Computed effects of interface mutations in an antibody Fv directed at a WxcM-like domain-containing protein

Target, a WxcM-like domain-containing protein from an Acidobacteriota bacterium: MSLNETRWIDIRHNDDARGTLTALEGDEFPFPVRRIFYMHGVPPGGERGAHAHRHTQQCLIAVAGAFRVDLSDGAATTTYVLDDPNRALYLPVMTWAHLRDFLPGTVALALCDTVYNPAHVVRSWDEYRRLVQETTSTR
Starting antibody Fv, heavy and light variable domains: VH: EVQLVESGGGLVQPGGSLRLSCAASEITDDNDFYRWVRQAPGKGLEWVSDILEDVIIGYADSVKGRFSISRDNSKNTMYLQMSDLRAEDTAVYYCARWVSTSDLLSLVWGQGTTVTVSS VL: DIQMTQSPASLSASVGDRVTISCQASQDVGYNLNWYQHKPGRAPKLLIFDIDILATGVPSRFSGSGSGTHFTLTISSLQPEDIATYYCLQEESIPHTFGGGTKVEIK

Predicted starting complex, target first:
Amino acid sequence: MSLNETRWIDIRHNDDARGTLTALEGDEFPFPVRRIFYMHGVPPGGERGAHAHRHTQQCLIAVAGAFRVDLSDGAATTTYVLDDPNRALYLPVMTWAHLRDFLPGTVALALCDTVYNPAHVVRSWDEYRRLVQETTSTR
Amino acid sequence: EVQLVESGGGLVQPGGSLRLSCAASEITDDNDFYRWVRQAPGKGLEWVSDILEDVIIGYADSVKGRFSISRDNSKNTMYLQMSDLRAEDTAVYYCARWVSTSDLLSLVWGQGTTVTVSS
Amino acid sequence: DIQMTQSPASLSASVGDRVTISCQASQDVGYNLNWYQHKPGRAPKLLIFDIDILATGVPSRFSGSGSGTHFTLTISSLQPEDIATYYCLQEESIPHTFGGGTKVEIK
């Protein structure tokens, strides 16, 4: 797994005098959505995540406010700022994600291509590094 | 090491109620996923219900509307409230918790508790 | 509901034999396919989750394979302690459903 596959996705939206309507539909998205969840009311200094998903692609959106996400592939870490409700950050499978620095009033939305299964979540950093090393090392 | 203890089984008449408990101790991870599975005499395993934290995942069709899964956040205890019990609910009921640590990646099970529904 | 069909319903084999149990789903279950082992009077045991990942403590003679709607559990060299009933479980759709089980005995 490589951070090369992480990317921003611009979400189709329409601006007029009434405000902005932003829509996610069918084939415009990199995967069919099977699960949606959102985080809100995160207290100051609160953090979320610190895990990877074996089979779930995700997109993250700051639908209100802003937060940071640290993404890692086991070797490198890259930090993103999510503060635009019209952009999603795409996370491929097996991307380690840690969310932090939520502004007050932030709503962070996650779109997933699988239903939740706890067996598919890698919560140990040491286990994550072993899994990623095995995948990239074909000996 | 995570330990689970079921309780609350017993003999009950048809139409009666019971509440099963599954108490967890020695938890070292932040997974909070619990499962009920049952086995009636002479039958295979049947999935009953799952819960993630306080969010009910679902129920088997055979128990929907009669059984209710819940959690007490303060006591690391999961419950199965059974109402309108029927003879076919007679089974050993097992609770399980998903555990994901550096040393253990599996379901951990209680010993089982027996429910007998008979007049 | 997703129906899970196991075959055979029972089998008898010698110690050291290779044993294969199949599980057919009525719909695609993705990676949400597990294998359980159950011995009478004991709690069930998770053998394999995620189609082919061994749970902690499961001997390497057990393996899982398959995709979509067809899955297999293989015991490469049957041992006396493997006498049990084996179940597949799908977790893709609610209600989650077990197969009917495969009872494994030693000749």
């Amino acid at each position: 797994m490589s951070l090369n596959e992480t990317r921003w996705i611009d979400i189709r939206h329409n601006d007029d005098a009434r405000g902005t309507l932003t829509a996610l539909e069918g084939d415009e998205f990199p995967f069919p959505v099977r699960r949606i969840f959102y985080m809100h009311g995160v207290p100051p200094g609160g953090e979320r995540g610190a895990h990877a998903h074996r089979h779930t692609q995700q997109c993250l959106i700051a639908v209100a406010g802003a937060f940071r996400v640290d993404l890692s592939d086991g070797a490198a870490t890259t930090t993103y700022v999510l503060d635009d409700p019209n952009r999603a950050l795409y996370l491929p499978v097996m991307t380690w994600a840690h969310l932090r620095d939520f502004l007050p009033g932030t709503v962070a939305l996650a779109l997933c291509d699988t239903v939740y299964n706890p067996a598919h979540v890698v919560r140990s950093w040491d286990e994550y590094r072993r899994l990623v090393q095995e995948t990239t090392s074909t000996r | 090491e995570v330990q689970l203890v079921e309780s609350g089984g017993g003999l009950v008449q048809p139409g009666g109620s019971l509440r099963l408990s599954c108490a967890a101790s020695e938890i070292t991870d932040d997974n909070d996923f619990y499962r009920w599975v049952r086995q009636a005499p002479g039958k295979g395993l049947e999935w009953v219900s799952d819960i993630l934290e306080d969010v009910i995942i679902g129920y088997a069709d055979s128990v929907k509307g009669r059984f209710s899964i819940s959690r007490d956040n303060s006591k690391n205890t999961m419950y199965l409230q059974m109402s309108d019990l029927r003879a076919e609910d007679t089974a050993v009921y097992y609770c399980a918790r998903w555990v994901s640590t550096s040393d253990l990646l599996s379901l951990v099970w209680g010993q089982g508790t027996t429910v007998t529904v008979s007049s | 509901d997703i129906q899970m069909t196991q075959s055979p319903a029972s089998l008898s084999a010698s110690v050291g034999d290779r044993v294969t149990i199949s599980c057919q789903a009525s719909q695609d279950v993705g990676y949400n396919l597990n294998w359980y082992q159950h011995k009478p009077g004991r709690a069930p045991k998770l053998l394999i989750f995620d189609i082919d990942i061994l749970a902690t403590g499961v001997p390497s003679r057990f393996s899982g394979s398959g995709s979509g709607t067809h899955f297999t559990l293989t015991i490469s060299s049957l041992q006396p302690e493997d006498i049990a009933t084996y179940y597949c479980l799908q977790e893709e759709s609610i209600p989650h459903t077990f197969g009917g089980g495969t009872k494994v005995e030693i000749k």

Residues are numbered sequentially along each chain shown, so antibody positions do not follow a standard antibody scheme. Every structure and every effect on binding described here is computed by a model; none is measured, and whether any of these antibodies binds in reality is unknown.

The modelled site combines a short helical stretch of the target (Pro118, Ala119, His120) with strand residue Arg34 and loop residues Arg54, His55, Tyr116, Asn117 and Arg123. It is rich in positive charge, with a small apolar patch at Pro118 and Ala119. In the starting antibody, heavy-chain Trp98 covers that patch and hydrogen-bonds to the backbone of Pro118, while light-chain Phe49 packs against Ala119. Light-chain Asp50 hydrogen-bonds to target His55 and His120. Each mutant below is compared with the reference, meaning the best-ranked design up to that point; the starting antibody is the first reference.

The first mutant carries heavy-chain Phe33Leu + light-chain Glu92Tyr. In the reference, Phe33, in CDR-H1, packs against target Pro118, and Glu92, in CDR-L3, forms a salt bridge with target Arg34. The mutant is far inferior by the score, and the reference stands. Neither new side chain is placed reliably. Tyrosine has no negative charge to offer Arg34, which may contribute, but the two mutations are not separated.

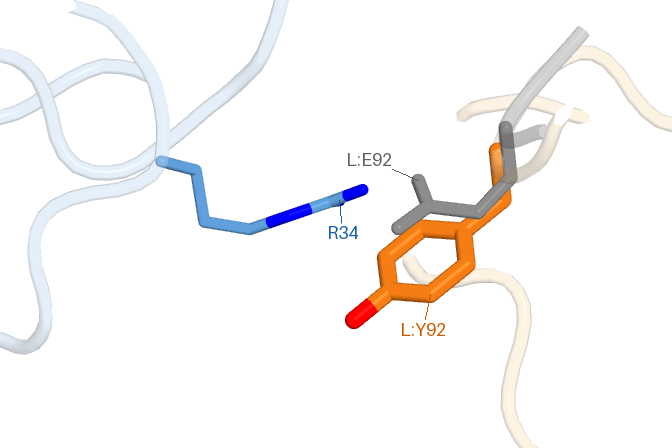
Light-chain Glu92Tyr near target Arg34, with the old side chain in gray, the new one in orange and the target residue in blue. Each close-up shows one of several predicted models, with close polar atoms joined by dashes; the description keeps to bonds found in a majority of the models.

The next mutant combines light-chain Phe49Arg + Glu91Ile. Phe49 is a framework residue lying against target Ala119, and Glu91, in CDR-L3, hydrogen-bonds to target Asn117. Together the mutations are predicted to be severely damaging, so the reference is kept. The model settles on no dependable position for either replacement. A plausible reading is that arginine brings positive charge to a surface already rich in arginine, while isoleucine cannot hydrogen-bond to Asn117 through its side chain.

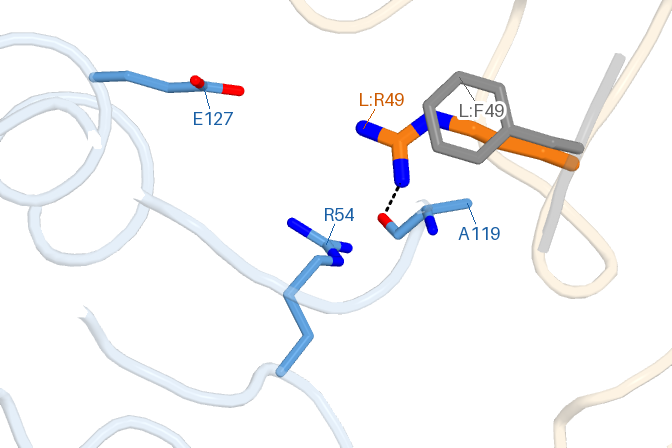
Light-chain Phe49Arg, shown with target Arg54, Ala119 and Glu127.

Light-chain Glu91Lys + Glu92Leu replaces both neighbouring acids of CDR-L3, the first hydrogen-bonded to target Asn117 and the second salt-bridged to target Arg34. The mutant falls far behind in the prediction and is not carried forward. No trustworthy contacts are modelled for Lys91 or Leu92. The pair removes two negative charges and adds a positive one, a poor match for a site containing Arg34, though the share of each mutation is unknown.

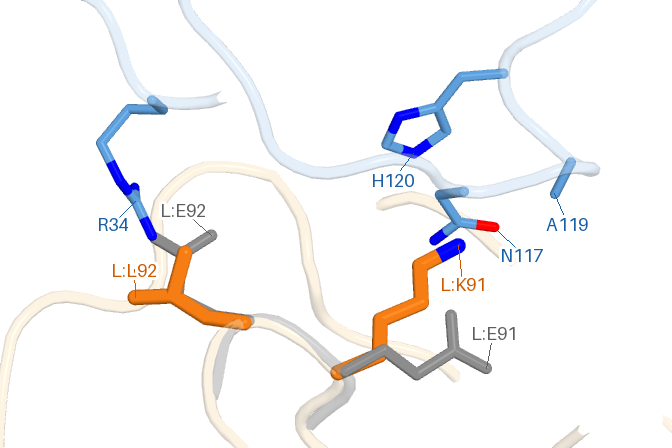
Light-chain Glu91Lys and Glu92Leu, laid onto the earlier design's pose, with target Arg34, Asn117, Ala119 and His120.

Heavy-chain Asp30Tyr + light-chain Ile53Val changes two loops at once. Asp30, in CDR-H1, forms a salt bridge with target Arg123; Ile53, in CDR-L2, packs against target Arg54. The modelled interaction gets weaker, and the reference is unchanged. Tyr30 finds no lasting partner on the target, and Val53 has only marginal contact with Arg54. Loss of the charge pair at Arg123 and a shorter side chain at Arg54 could both contribute.

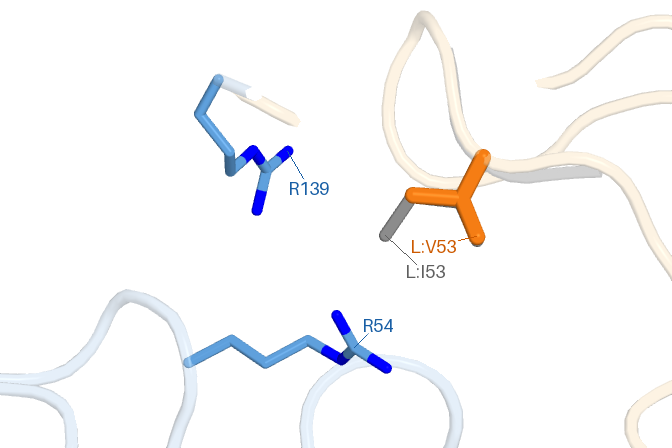
Light-chain Ile53Val, with target Arg54 and Arg139.

Two heavy-chain positions change in Leu52Gln + Trp98Phe. Leu52, in CDR-H2, packs against target Tyr116. Trp98, in CDR-H3, packs on Pro118 and Ala119, and its side chain hydrogen-bonds to the backbone of Pro118. By the score this mutant is inferior by a wide margin, and the reference remains. Neither replacement is confidently positioned. Phenylalanine is aromatic but smaller than tryptophan and unable to hydrogen-bond through its side chain, which may matter here; the effect of Gln52 cannot be told apart from it.

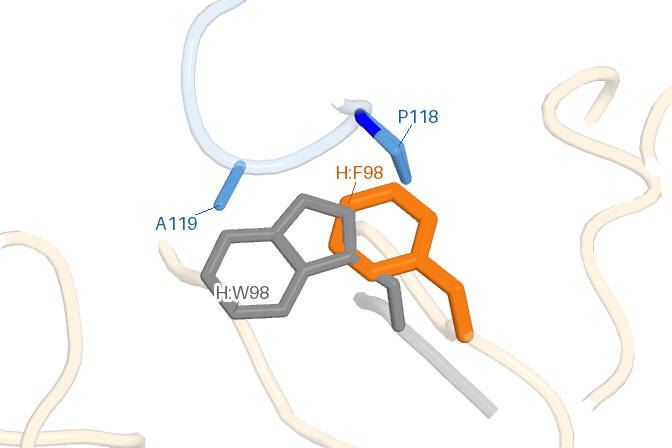
Heavy-chain Trp98Phe beside target Pro118 and Ala119.

Light-chain Tyr31Ser is a single mutation in CDR-L1, where Tyr31 packs against target His55. It comes out behind in the prediction, so Tyr31 stays in the reference. Yet Ser31 has more listed contacts than tyrosine: it packs on and hydrogen-bonds to His55, and its backbone hydrogen-bonds to His120. The contacts therefore do not explain the result; the loss of a large aromatic surface is one possibility.

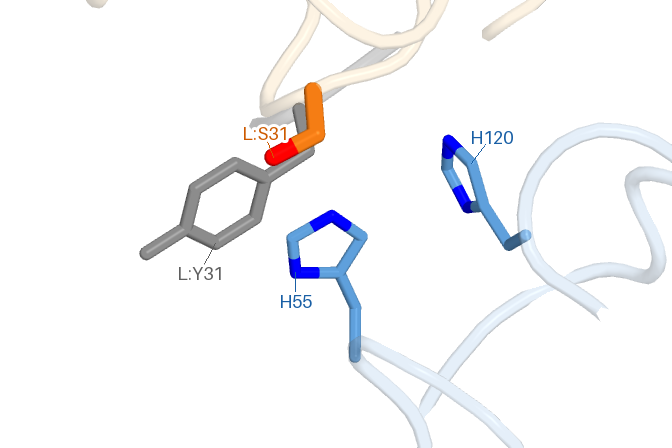
Light-chain Tyr31Ser, with target His55 and His120.

Light-chain Phe49Val, another single mutation, shortens the framework side chain that packs on target Ala119. This is predicted to be highly damaging, and Phe49 is retained. The model no longer places residue 49 with confidence. Because nothing else changes, the loss can be assigned to this position: valine is apolar too, so the likely shortfall is its smaller size and lack of an aromatic ring.

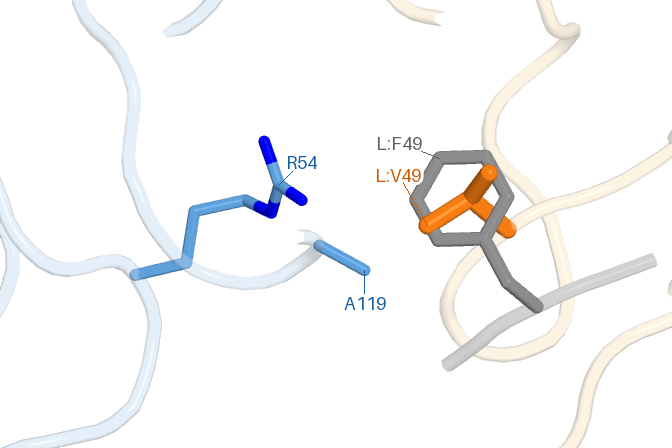
Light-chain Phe49Val, with target Arg54 and Ala119.

Heavy-chain Asp30Ile + Phe33Tyr alters both ends of a short CDR-H1 stretch. Asp30 pairs with target Arg123, and Phe33 lies against target Pro118. The mutant is inferior to the reference, which is kept. Neither new residue has a reliable modelled position. Isoleucine cannot replace the charge facing Arg123, a reasonable partial explanation, but the contribution of Tyr33 is not isolated.

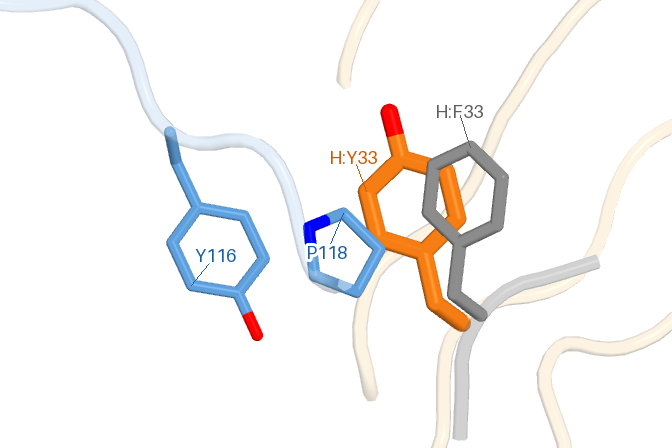
Heavy-chain Phe33Tyr, with target Tyr116 and Pro118.

Heavy-chain Leu105Lys + light-chain Glu91Asp comes next. Leu105, in CDR-H3, makes only fleeting contact with target Arg54, whereas Glu91 hydrogen-bonds to target Asn117. The pair is predicted to be advantageous and becomes the new reference. Lys105 now forms a salt bridge with target Glu127, and Asp91 preserves the hydrogen bond to Asn117. Light-chain Asp50 also gains a salt bridge with Arg54, while heavy-chain Asn31 loses its packing on Arg123. The new charge pair at Glu127 is a likely contributor, but the two mutations are not separated.

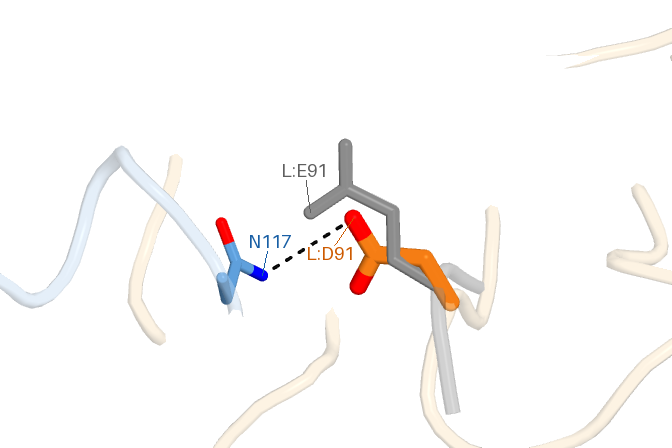
Light-chain Glu91Asp, with target Asn117.

Light-chain Asn32Asp + Phe49Leu is built on this new reference. Asn32, in CDR-L1, hydrogen-bonds to target Asn117, and Phe49 still packs on Ala119. The modelled interaction gets much weaker, and the mutant is dropped. Neither residue is placed dependably. Leucine, like valine before it, lacks the aromatic ring of phenylalanine, which probably hurts; what Asp32 does alone is unresolved.

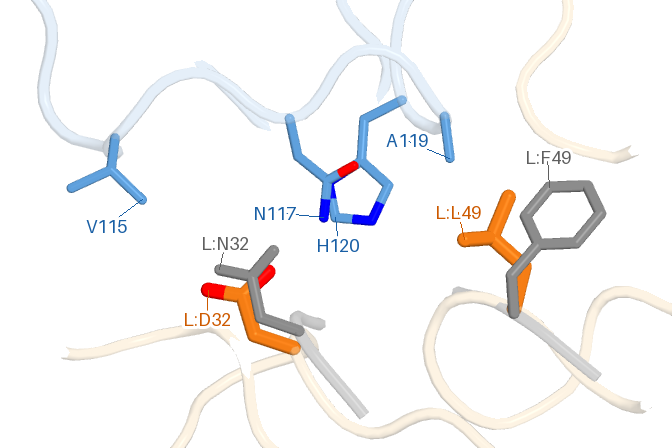
Light-chain Asn32Asp and Phe49Leu, laid onto the earlier design's pose, with target Val115, Asn117, Ala119 and His120.

Heavy-chain Phe33Asp stands alone, exchanging the aromatic residue that packs on target Pro118 for a small acid. The mutant is superior by the score and is taken as the reference. Asp33 hydrogen-bonds to target Tyr116 and packs on both Tyr116 and Pro118. Elsewhere in the heavy chain, Glu53 gains a salt bridge with target Arg35 and packing on Tyr116, and Ile56 also packs on Tyr116. A compact polar side chain seems to suit the tyrosine here, with the neighbouring CDR-H2 contacts possibly adding to the gain.

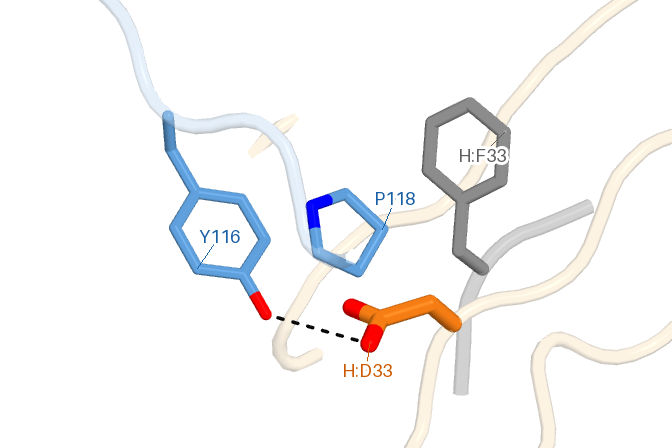
Heavy-chain Phe33Asp, with target Tyr116 and Pro118.

Heavy-chain Leu107Trp + light-chain Tyr31Asn follows. Leu107, in CDR-H3, has no stable contact with the target, and Tyr31 packs on target His55. This mutant comes out ahead in the prediction and replaces the reference. Trp107 packs on Pro118, while Asn31 packs on and hydrogen-bonds to His55 and hydrogen-bonds to His120 through its backbone. More aromatic cover over the proline is a plausible source of the gain, but the share due to Asn31 cannot be separated.

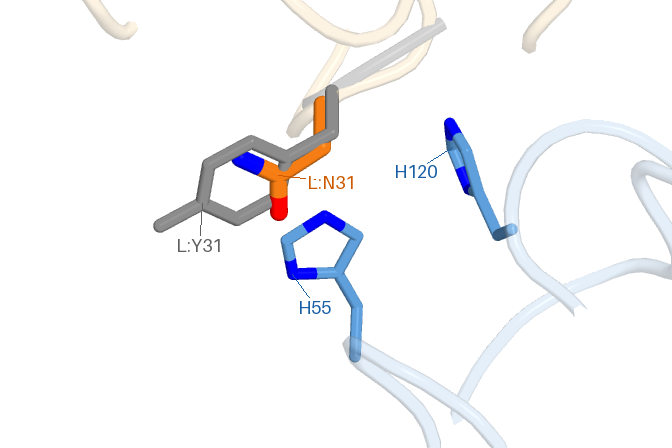
Light-chain Tyr31Asn, with target His55 and His120.

Heavy-chain Asp33Leu + light-chain Asn32Leu puts leucine at two polar positions. Asp33 hydrogen-bonds to target Tyr116 and packs on Tyr116 and Pro118; Asn32 hydrogen-bonds to target Asn117. The combination is far inferior by the score, leaving the reference as it was. The model gives no confident placement for either leucine. Neither side chain can hydrogen-bond, so both polar contacts would be lost, though their relative weight is unknown.

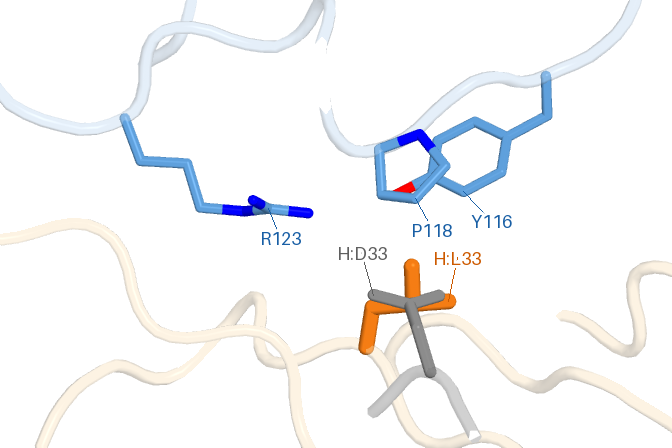
Heavy-chain Asp33Leu, with target Tyr116, Pro118 and Arg123.

Heavy-chain Asn31Asp + Asp33Leu effectively moves the acid two residues along CDR-H1. In the reference, Asn31 hydrogen-bonds to target Arg123, and Asp33 contacts Tyr116 and Pro118. The double mutant is predicted to be damaging and is not kept. Asp31 does form a salt bridge with Arg123 and a hydrogen bond to Tyr116, but Leu33 packs only on Pro118. Glu53 loses its contacts with Arg35 and Tyr116, and Ile56 leaves Tyr116. The new charge pair apparently does not compensate for these losses.

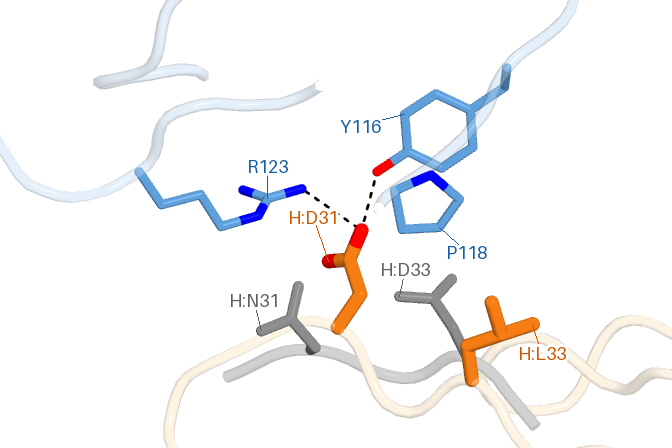
Heavy-chain Asn31Asp and Asp33Leu, with target Tyr116, Pro118 and Arg123.

The last mutant is the single light-chain mutation Asn31Thr. Asn31 packs on target His55, hydrogen-bonds to it, and reaches His120 through a backbone hydrogen bond. The modelled interaction gets weaker, so Asn31 remains. Thr31 keeps both contacts with His55 but not the backbone bond to His120. Light-chain Asn32 and Asp50 gain hydrogen bonds to His120, while Asp50 loses its packing there and heavy-chain Lys105 loses its packing on Glu127. The contacts shift in both directions and give no clear reason for the decline.

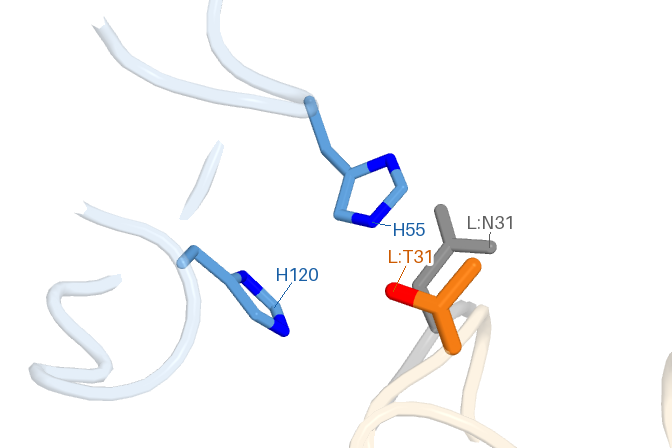
Light-chain Asn31Thr, with target His55 and His120.

The final design is therefore the reference carrying heavy-chain Phe33Asp, Leu105Lys and Leu107Trp with light-chain Tyr31Asn and Glu91Asp. It is far superior to the starting antibody by the score, and its modelled interface is confident.

Final antibody Fv, heavy and light variable domains: VH: EVQLVESGGGLVQPGGSLRLSCAASEITDDNDDYRWVRQAPGKGLEWVSDILEDVIIGYADSVKGRFSISRDNSKNTMYLQMSDLRAEDTAVYYCARWVSTSDLKSWVWGQGTTVTVSS VL: DIQMTQSPASLSASVGDRVTISCQASQDVGNNLNWYQHKPGRAPKLLIFDIDILATGVPSRFSGSGSGTHFTLTISSLQPEDIATYYCLQDESIPHTFGGGTKVEIK

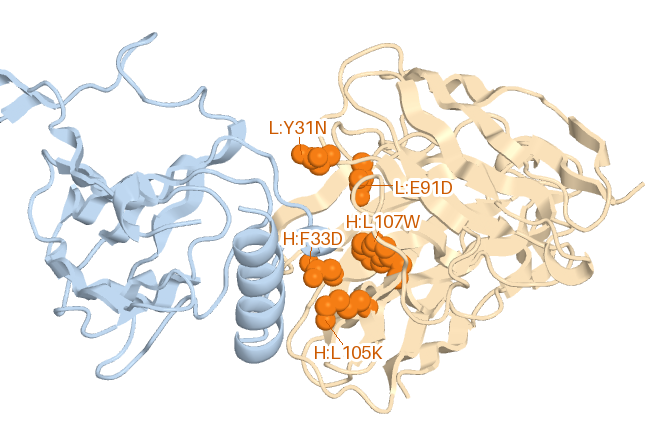
The whole final complex, with the target in pale blue, the antibody in pale orange and the side chains that differ from the start as orange spheres.

Taken together, the predictions favor a binder that matches this target's charges and covers its small apolar patch with aromatic rings. Light-chain position 49 gives the clearest lesson: phenylalanine is preferred against Ala119, since valine alone is strongly damaging, and leucine and arginine fail within pairs. Heavy-chain Trp98 belongs on Pro118 and Ala119, with Trp107 adding cover, although neither position was changed in isolation.

Heavy-chain position 33 favors a small acid beside Tyr116. Aspartate improves on phenylalanine by itself, whereas leucine and tyrosine appear only in losing pairs. Acids also suit the arginines: light-chain Glu92 faces Arg34, Asp50 faces Arg54, and heavy-chain Glu53 faces Arg35. Heavy-chain Lys105 supplies the opposite charge for Glu127. Light-chain position 91 accepts aspartate in place of glutamate, keeping the hydrogen bond to Asn117, while light-chain Asn32 offers a second polar contact there. At light-chain position 31, asparagine is preferred to threonine in the final setting, but its advantage over tyrosine is not isolated.

What to avoid, on this evidence, is trimming the aromatic ring at light-chain position 49, and, with less certainty, removing the acids that face arginines or placing leucine where Asp33 meets Tyr116. An added hydrogen bond or salt bridge is no guarantee of a better prediction, as light-chain Tyr31Ser and the heavy-chain Asn31Asp + Asp33Leu pair both show.